# Mutating an antibody Fv against a response regulator

The target is a Methanomicrobiales response regulator with CheY-like receiver, AAA-type ATPase, and DNA-binding domains.

Target sequence, which may cover a single domain: MAGKAKILLMDDEQIILDVTNEVLAFLGYDVMFAQDGAAAVELYRREKEAGAPFDAVILDLSVPEGMGGKEAMQKLREYDPSVKAIVSSGYANDPAVTAYSDYGFSAKLTKPYKITDLKATLEELLKK

Starting Fv, numbered sequentially along each chain: VH: QVQLVQSGAEVKKPGSSVKVSCKASGGTFEFYVLSWVRQAPGQGLEYLGEVLPFNGKANYNKKFKGRVTITADKSTSTAYMELSSLRSEDTAVYYCARGEIELGQPPPDFEYWGQGTMVTVSS VL: DVVMTQSPLSLPVTLGQPASISCRSSQSLLYGYGNGLLNWFQQRPGQSPRRLIYKASNRDSGVPDRFSGSGSGTDFTLKISRVEAEDVGVYYCMQSLQRPQTFGQGTKLEIK

Here is the predicted structure of the unmutated complex.
Amino acid sequence: MAGKAKILLMDDEQIILDVTNEVLAFLGYDVMFAQDGAAAVELYRREKEAGAPFDAVILDLSVPEGMGGKEAMQKLREYDPSVKAIVSSGYANDPAVTAYSDYGFSAKLTKPYKITDLKATLEELLKK
Amino acid sequence: QVQLVQSGAEVKKPGSSVKVSCKASGGTFEFYVLSWVRQAPGQGLEYLGEVLPFNGKANYNKKFKGRVTITADKSTSTAYMELSSLRSEDTAVYYCARGEIELGQPPPDFEYWGQGTMVTVSS
Amino acid sequence: DVVMTQSPLSLPVTLGQPASISCRSSQSLLYGYGNGLLNWFQQRPGQSPRRLIYKASNRDSGVPDRFSGSGSGTDFTLKISRVEAEDVGVYYCMQSLQRPQTFGQGTKLEIK
């Protein structure tokens, strides 16, 4: 019996974390969250070493008071080259969004994004 | 097929309240924001507020000073707007409108609209 | 509240000719990506509003390609390349950047 797919959500804004967490749970995912990239990297490593790895991560690019999504992605790739990651940003013109695959991301979610976009992006990402 | 069907016209006295319903079909009710907009005769459009059906959270235009209550019933895919302490200037067509929930904190836009419900407030 | 100003408020147009409606916001509507959170609605006589354009330039499904939106930031335009009889009605712009969402005054398009 397979468990729910497990998602790590990283965003520094607690209100965004609360709403997106509720939506992801509604869509049938197990969700954990981190408020910056450093916490996200640590949580990713810890859960993988504990035998309960994340199936995907969603990384916000901009974290004014800490590590953002670009640096977090770099560190995650160094630790686990197979990591499946979605870049999330309100700034569509950032190269990490427009050329997300060059930064190691598998997909993008430009804020604001719809539940249907989130659902479809995760389904496509996780089907392999 | 997306459809928003509203309850029928109402005639009310000042000081009373009105509750208008909006039954939504098409798509998954919980993926959408249900909003209410009104239009007084010969006037433009004015936002009242919204509800997110998946958690029941509502947001209101403060212009109405707490007179508006917006709710959703997931089991019937129906949103409700109640306006209390009615005044003659509340005479308007009241529309429900639907947009998908957008993550990243912008207010919803209004992709689909109901047919409108005329509310007349007179002595 | 964000103030939305439309011009003209009355727009008589000859069938088959182009029409242009301007919308200006009291502050920038840019958010994240694109040209701004600015929407255009059409309200035909006796009908509910219908969304035509969202996020400044994206045409809704089923909206004829003679309708286009352009502009960015604070200044936006709705264009109809060739006006048809069914285009009669009132057109509204609306910002969806912040609550309360606010509408322009409306532009009444008529056939002369």
């Amino acid at each position: 019996m397979a468990g729910k797919a497990k998602i790590l959500l990283m965003d520094d804004e607690q209100i965004i974390l609360d709403v997106t967490n509720e939506v992801l749970a509604f869509l049938g995912y197990d969700v954990m969250f981190a408020q910056d990239g450093a916490a996200a990297v640590e949580l990713y490593r810890r859960e993988k070493e504990a035998g309960a790895p994340f199936d995907a991560v969603i990384l916000d690019l901009s974290v004014p008071e800490g590590m953002g999504g670009k640096e977090a992605m770099q560190k995650l790739r160094e630790y686990d080259p197979s990591v499946k990651a979605i870049v999330s940003s309100g700034y569509a013109n950032d190269p990490a969004v427009t050329a997300y695959s060059d930064y190691g991301f598998s997909a993008k979610l430009t804020k604001p994004y719809k539940i249907t976009d989130l659902k479809a992006t995760l389904e496509e990402l996780l089907k392999k | 097929q997306v459809q928003l069907v509203q309850s029928g016209a109402e005639v009310k006295k000042p000081g009373s309240s009105v509750k208008v319903s909006c039954k939504a079909s098409g798509g998954t009710f919980e993926f959408y924001v249900l909003s209410w907009v009104r239009q007084a005769p010969g006037q433009g459009l004015e936002y009242l507020g919204e509800v997110l059906p998946f958690n029941g959270k509502a947001n209101y235009n403060k212009k109405f000073k707490g007179r508006v209550t917006i709710t959703a019933d997931k089991s019937t895919s129906t949103a409700y707007m109640e306006l209390s302490s009615l005044r003659s200037e509340d005479t308007a067509v009241y529309y429900c409108a639907r947009g998908e929930i957008e993550l990243g904190q912008p207010p919803p836009d209004f992709e689909y609209w109901g047919q409108g419900t005329m509310v007349t407030v007179s002595s | 509240d964000v103030v939305m100003t439309q011009s003209p408020l009355s727009l008589p147009v000859t069938l088959g000719q182009p029409a242009s409606i301007s919308c200006r916001s009291s502050q920038s509507l840019l958010y994240g990506y694109g040209n701004g959170l600015l929407n255009w609605f059409q309200q035909r006589p006796g009908q509910s509003p219908r969304r035509l354009i969202y996020k400044a330039s994206n045409r809704d499904s089923g909206v004829p390609d003679r309708f286009s939106g352009s502009g960015s930031g604070t200044d936006f335009t709705l264009k109809i390349s060739r006006v048809e009889a069914e285009d009669v009605g009132v057109y509204y712009c609306m910002q969806s950047l912040q609550r309360p969402q606010t509408f322009g005054q409306g532009t009444k398009l008529e056939i002369k």

All structures and binding effects here are predicted from computer models of the interface; none is measured.

## Heavy F31->R and heavy E102->Y

Making heavy F31->R and E102->Y within the antibody's binding region is predicted to strongly disfavor binding. In the parent sequence, heavy F31 packs against target F26, L27, I115, T116 and K119, while heavy E102 only grazes target P112, Y113 and K114. The mutant cannot be placed reliably on the target. Arginine may suit the largely nonpolar patch poorly, but either mutation could be responsible, and neither is kept.

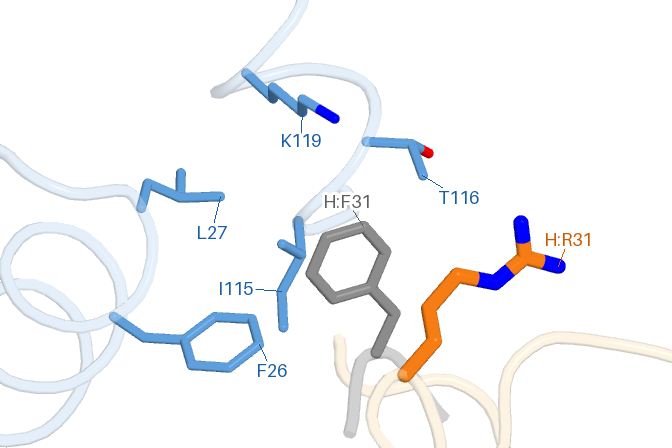
Heavy F31->R, with the old side chain in gray, the new one in orange, and target F26, L27, I115, T116 and K119 in blue. Here and below, any dashes link polar atoms that lie close in one sampled model; only those that persist from model to model count as bonds in the text.

## Heavy G104->Q

Modelled against the target, the heavy G104->Q mutant loses affinity. The glycine, in CDR-H3, has no stable target contact, and the mutant yields no dependable pose, so contacts do not explain the loss. The loop may need glycine's small size or backbone freedom here. The parent sequence stands.

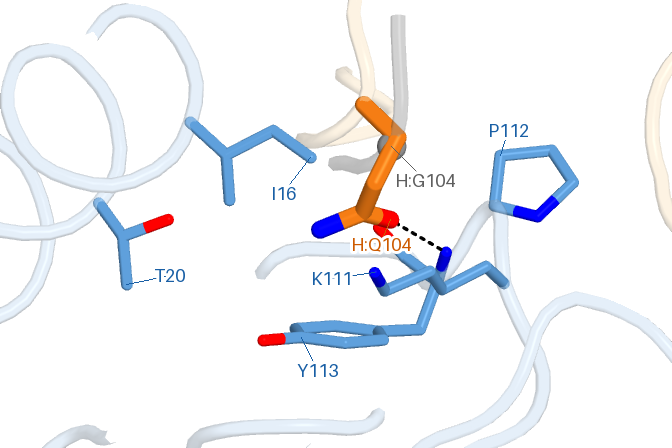
Heavy G104->Q, shown with target I16, T20, K111, P112 and Y113.

## Heavy F31->E

If heavy F31->E is made, binding is expected to be poorer. The CDR-H1 ring that lies against target F26, L27 and I115 gives way to a carboxylate, and the binding mode becomes uncertain. A likely reason is the cost of stripping water from a charge beside hydrophobic side chains. Phenylalanine stays.

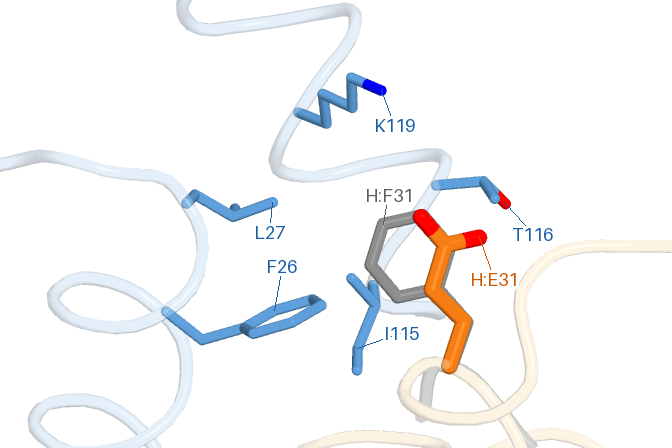
Heavy F31->E beside target F26, L27, I115, T116 and K119.

## Heavy P106->F and light G32->F

Heavy P106->F with light G32->F is a predicted loss for binding. Neither original residue, in CDR-H3 and CDR-L1 respectively, touches the target consistently, and the mutant finds no convincing placement. Replacing proline and glycine with bulky rings could reshape either loop, but the two effects cannot be separated. Both mutations are dropped.

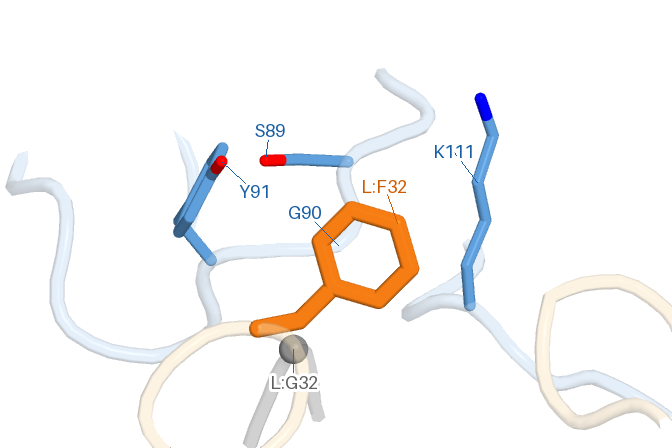
Light G32->F, laid onto the parent sequence's pose, with target S89, G90, Y91 and K111.

## Heavy F54->P

Heavy F54->P, within CDR-H2, has a roughly neutral influence on predicted binding. Phenylalanine rests on target E22 and V23, whereas proline makes no lasting contact. Neighboring heavy N55 gains packing against target E22, which may offset the missing ring. The parent sequence is unchanged.

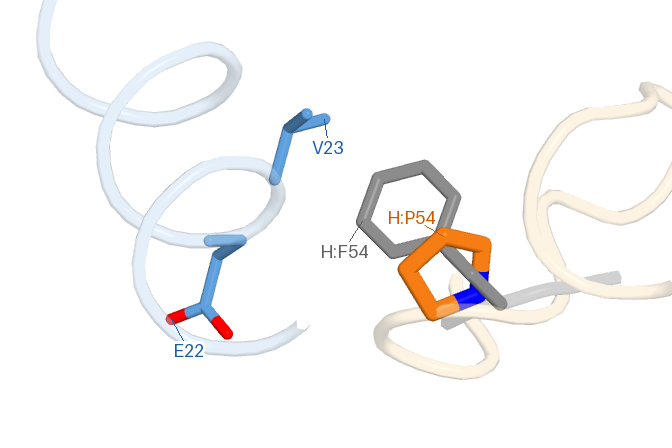
Heavy F54->P with target E22 and V23.

## Light G32->K

The light G32->K mutant shows a gain in computed affinity. Where glycine has no regular partner, lysine reaches target E13 and forms a salt bridge. It also comes near the like charge of target K111, but the attraction appears to outweigh that cost. Elsewhere, heavy L103 gains packing on target T20, and heavy F31 loses contact with target K119. This mutant becomes the parent sequence.

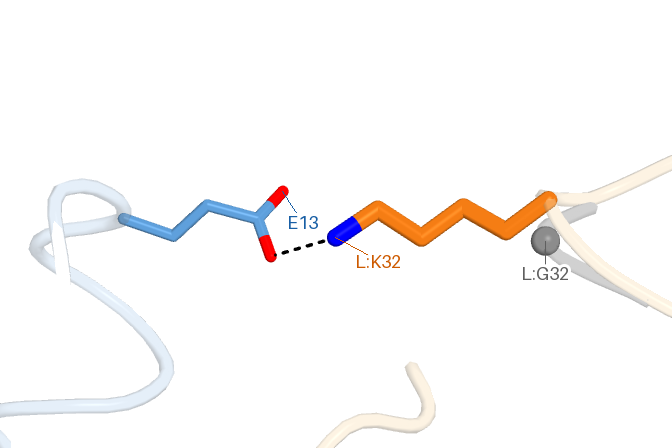
Light G32->K and target E13, with the earlier binder laid onto the mutant's pose.

## Heavy F31->Y

With heavy F31->Y, binding is expected to be comparable. Tyrosine preserves the packing on target F26, L27, I115 and T116 and adds target K119. The shared aromatic ring seems to do the same job, and the extra contact brings no clear benefit. The mutation is not adopted.

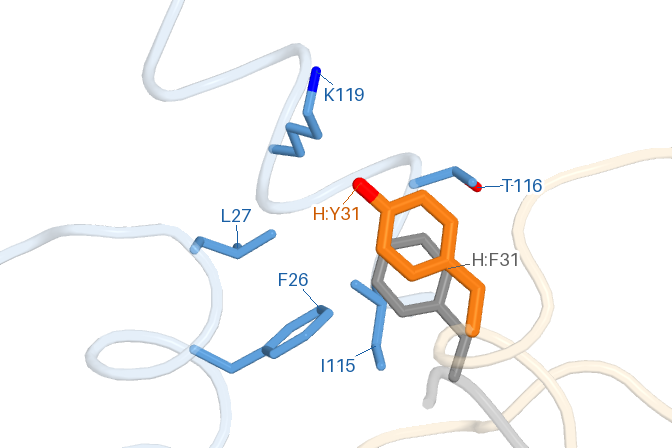
Heavy F31->Y among target F26, L27, I115, T116 and K119.

## Heavy F31->R and heavy L103->I

Heavy F31->R with heavy L103->I is a loss for modelled binding. Arginine retains target I115 and T116 but gives up F26 and L27. In CDR-H3, isoleucine keeps leucine's backbone hydrogen bond with target Y113 and its packing on target T20, V23 and Y113, but loses V19. Both mutations thin the hydrophobic contact, so either may contribute, and neither is carried forward.

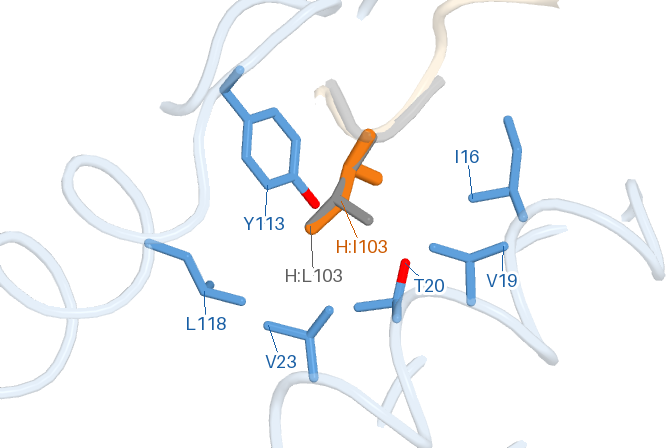
Heavy L103->I with target I16, V19, T20, V23, Y113 and L118.

## Heavy F110->M and light R99->G

Heavy F110->M and light R99->G, within CDR-H3 and CDR-L3, are together predicted to favor binding. Neither position holds a contact with the target before or after, so direct contacts offer no explanation. An indirect effect on how the loops sit is possible, though neither mutation can be credited alone. Both enter the parent sequence alongside light K32.

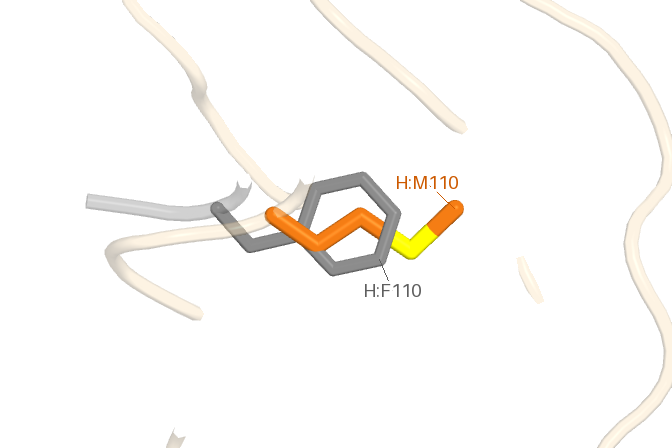
Heavy F110->M, with no target residue near enough to be drawn.

## Heavy F31->M

Assessed against the target, the heavy F31->M mutant has lower predicted affinity. In the current parent sequence, phenylalanine packs on target I115 and T116, and methionine touches the same residues. The partners therefore do not account for the difference, although a flexible chain may fill the site less well than a rigid, flat ring. Phenylalanine is retained.

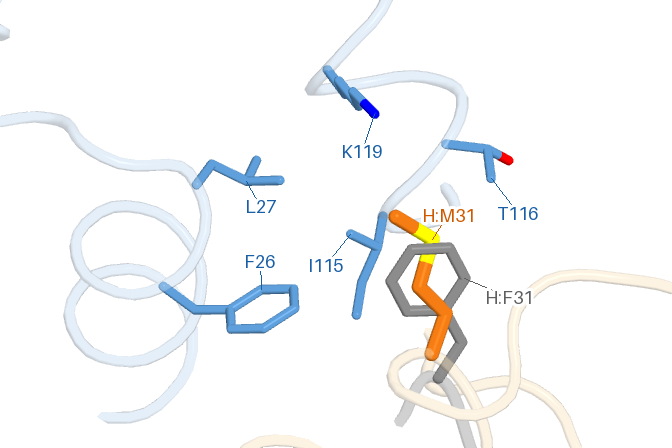
Heavy F31->M beside target F26, L27, I115, T116 and K119.

## Heavy L103->A and light Y31->W

If heavy L103->A and light Y31->W are both made, binding is expected to be far poorer. Heavy L103 packs on target T20, V23 and Y113 and pairs its backbone with that of Y113. Light Y31 lies against target E13 and hydrogen-bonds to it. The mutant has no trustworthy pose. Alanine removes most of a hydrophobic anchor, while tryptophan adds bulk and lacks tyrosine's hydroxyl, so either could do the damage. Both are discarded.

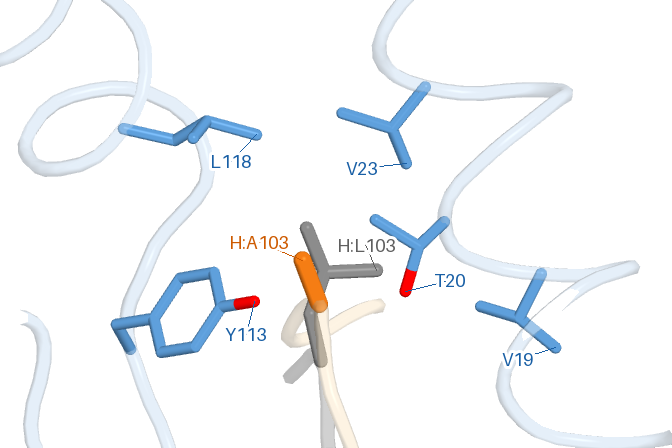
Heavy L103->A with target V19, T20, V23, Y113 and L118.

## Heavy K57->T

Heavy K57->T is predicted to be about binding-neutral. The CDR-H2 lysine forms a salt bridge with target E22, and the shorter, uncharged threonine has no persistent contact. This bridge seems to contribute little, perhaps because water competes well for the charges. The parent sequence keeps lysine.

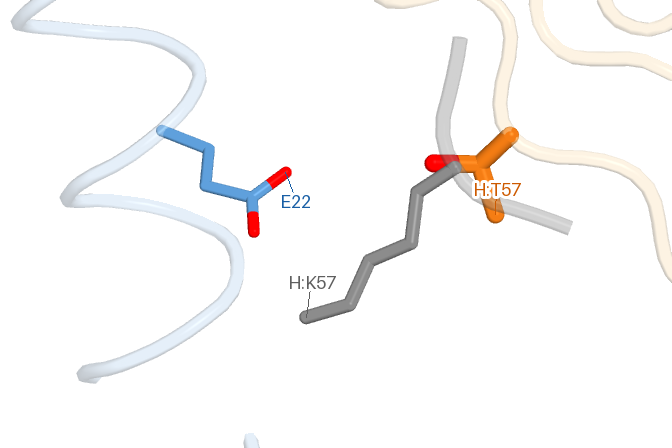
Heavy K57->T and target E22.

## Heavy F54->H

Within the binding region, heavy F54->H disfavors binding in the model. Phenylalanine now packs against target E22, V23 and F26, and histidine trades that packing for a hydrogen bond to E22. Lost packing may not be the whole reason, since proline is tolerated in an earlier parent sequence. A polar ring may carry its own cost here, or phenylalanine may matter more now that it reaches target F26. The mutation is set aside.

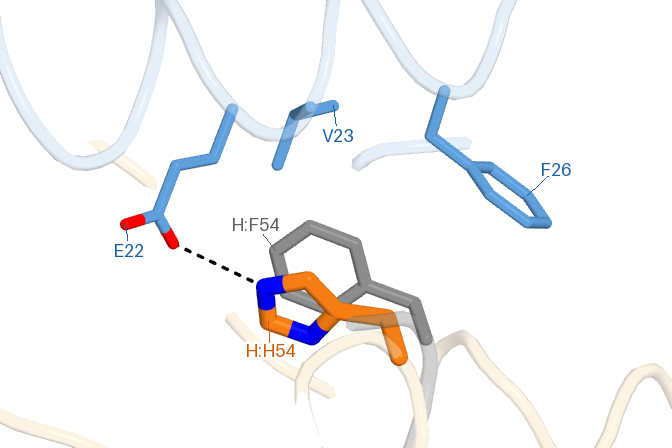
Heavy F54->H with target E22, V23 and F26.

## Heavy F31->Y in the current parent sequence

Modelled in this background, the heavy F31->Y mutant gains affinity. Phenylalanine here touches only target I115 and T116, and tyrosine keeps both while also reaching target F26. In the earlier, neutral comparison, before heavy M110 and light G99, phenylalanine already makes that contact. Tyrosine may therefore help by restoring aromatic packing, an example of how a mutation's value depends on its background. Heavy Y31 joins the parent sequence.

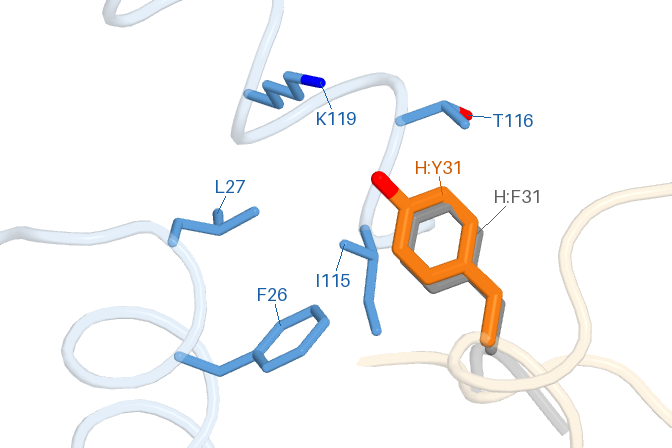
Heavy F31->Y, shown with target F26, L27, I115, T116 and K119.

## Heavy L103->I and heavy Q105->L

If heavy L103->I and Q105->L are made, poorer binding is expected. Isoleucine holds the backbone hydrogen bond and packing with target Y113 but loses target T20 and V23. At heavy 105, leucine rests on target P112 as glutamine does.

Elsewhere, heavy Y31 gains packing on target L27, and heavy E100 gains a hydrogen bond to target T116. However, light K32 loses the salt bridge it now makes with target D12, and light Y33 loses its packing on target Y91. Isoleucine's branch near the backbone may fit poorly, but it is not tested alone. Neither mutation is kept.

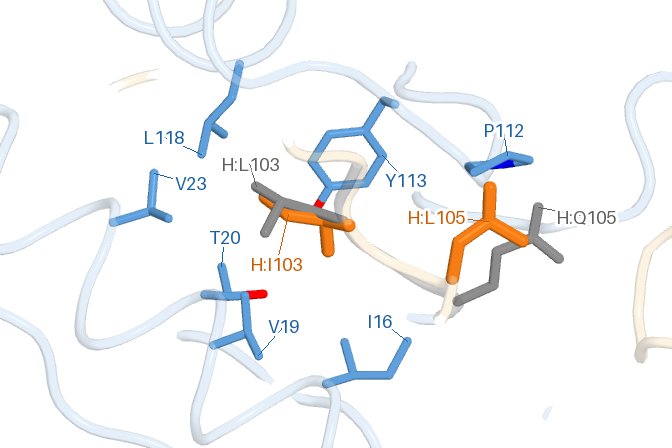
Heavy L103->I and Q105->L with target I16, V19, T20, V23, P112, Y113 and L118.

## Heavy V33->A

Heavy V33->A is computed to be essentially binding-neutral. Neither side chain at this CDR-H1 position engages the target steadily. Light K32 loses a backbone hydrogen bond to target Y91, with no evident penalty. Valine remains.

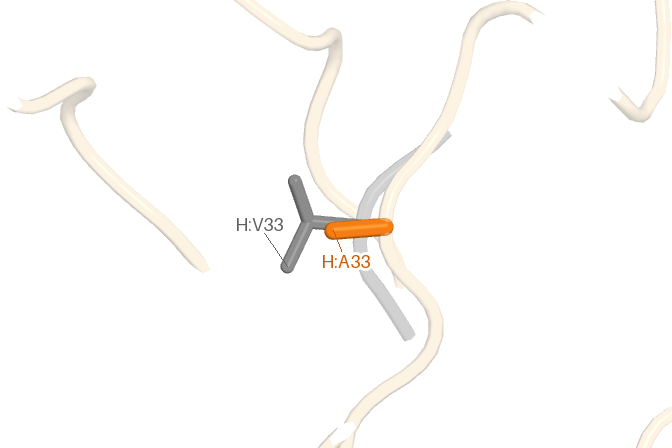
Heavy V33->A, with no target residue close enough to show.

## Light N35->L

Light N35->L, within CDR-L1, has little influence on predicted binding. Neither asparagine nor leucine maintains a target contact. Heavy Q105 gains packing on target K111 while light K32 loses its backbone hydrogen bond to target Y91, shifts that may be minor or may cancel. The parent sequence stands.

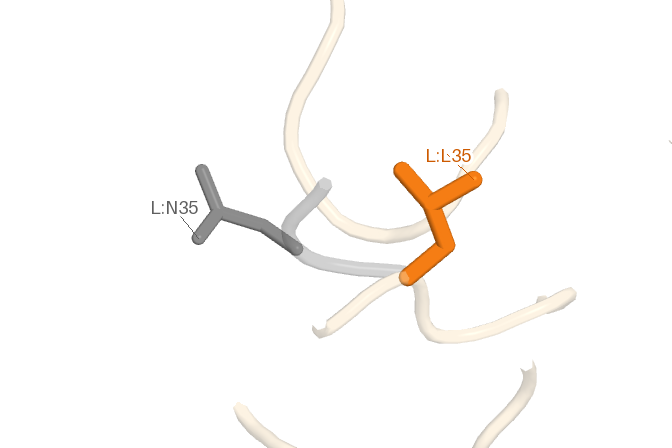
Light N35->L, with no target residue within drawing range.

## The resulting design

The best design carries heavy F31->Y, heavy F110->M, light G32->K and light R99->G. It is predicted to bind far better than the starting Fv, and its interface is modelled with confidence.

Final sequence: VH: QVQLVQSGAEVKKPGSSVKVSCKASGGTFEYYVLSWVRQAPGQGLEYLGEVLPFNGKANYNKKFKGRVTITADKSTSTAYMELSSLRSEDTAVYYCARGEIELGQPPPDMEYWGQGTMVTVSS VL: DVVMTQSPLSLPVTLGQPASISCRSSQSLLYKYGNGLLNWFQQRPGQSPRRLIYKASNRDSGVPDRFSGSGSGTDFTLKISRVEAEDVGVYYCMQSLQGPQTFGQGTKLEIK

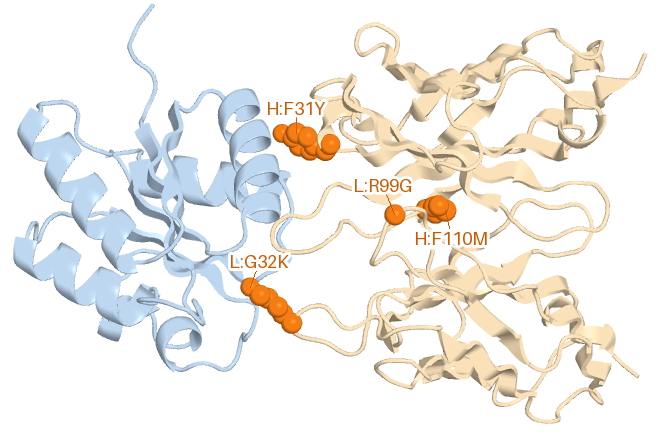
The whole final complex, with the target in pale blue, the binder in pale orange and the side chains that differ from the start as orange spheres.

## What this target wants from a binder

The predictions favor hydrophobic and aromatic side chains from the heavy chain. Heavy 31 does best with an aromatic ring against target F26, I115 and T116, with tyrosine preferred in the final background. Heavy F54 covers target E22, V23 and F26. Heavy L103 packs on target T20, V23 and Y113 while bonding to the backbone of Y113. Nearby, heavy I101 meets target I115 and heavy E100 forms a salt bridge with target K114, though neither is tested by mutation.

On the light chain, the predictions favor lysine at position 32, beside the acidic target residues D12 and E13. It is flanked by light Y31, on target E13, and light Y33, on target G90, Y91 and K111. Not every charge pair matters equally, since the one between heavy K57 and target E22 appears dispensable. Heavy M110 and light G99 are favored as a pair despite lacking stable contacts.

The predictions argue against glutamate or methionine at heavy 31, histidine at heavy 54 and glutamine at heavy 104. Arginine at heavy 31, alanine or isoleucine at heavy 103, and phenylalanine at heavy 106 or light 32 are also suspect, although each fares poorly only in tests that include another mutation.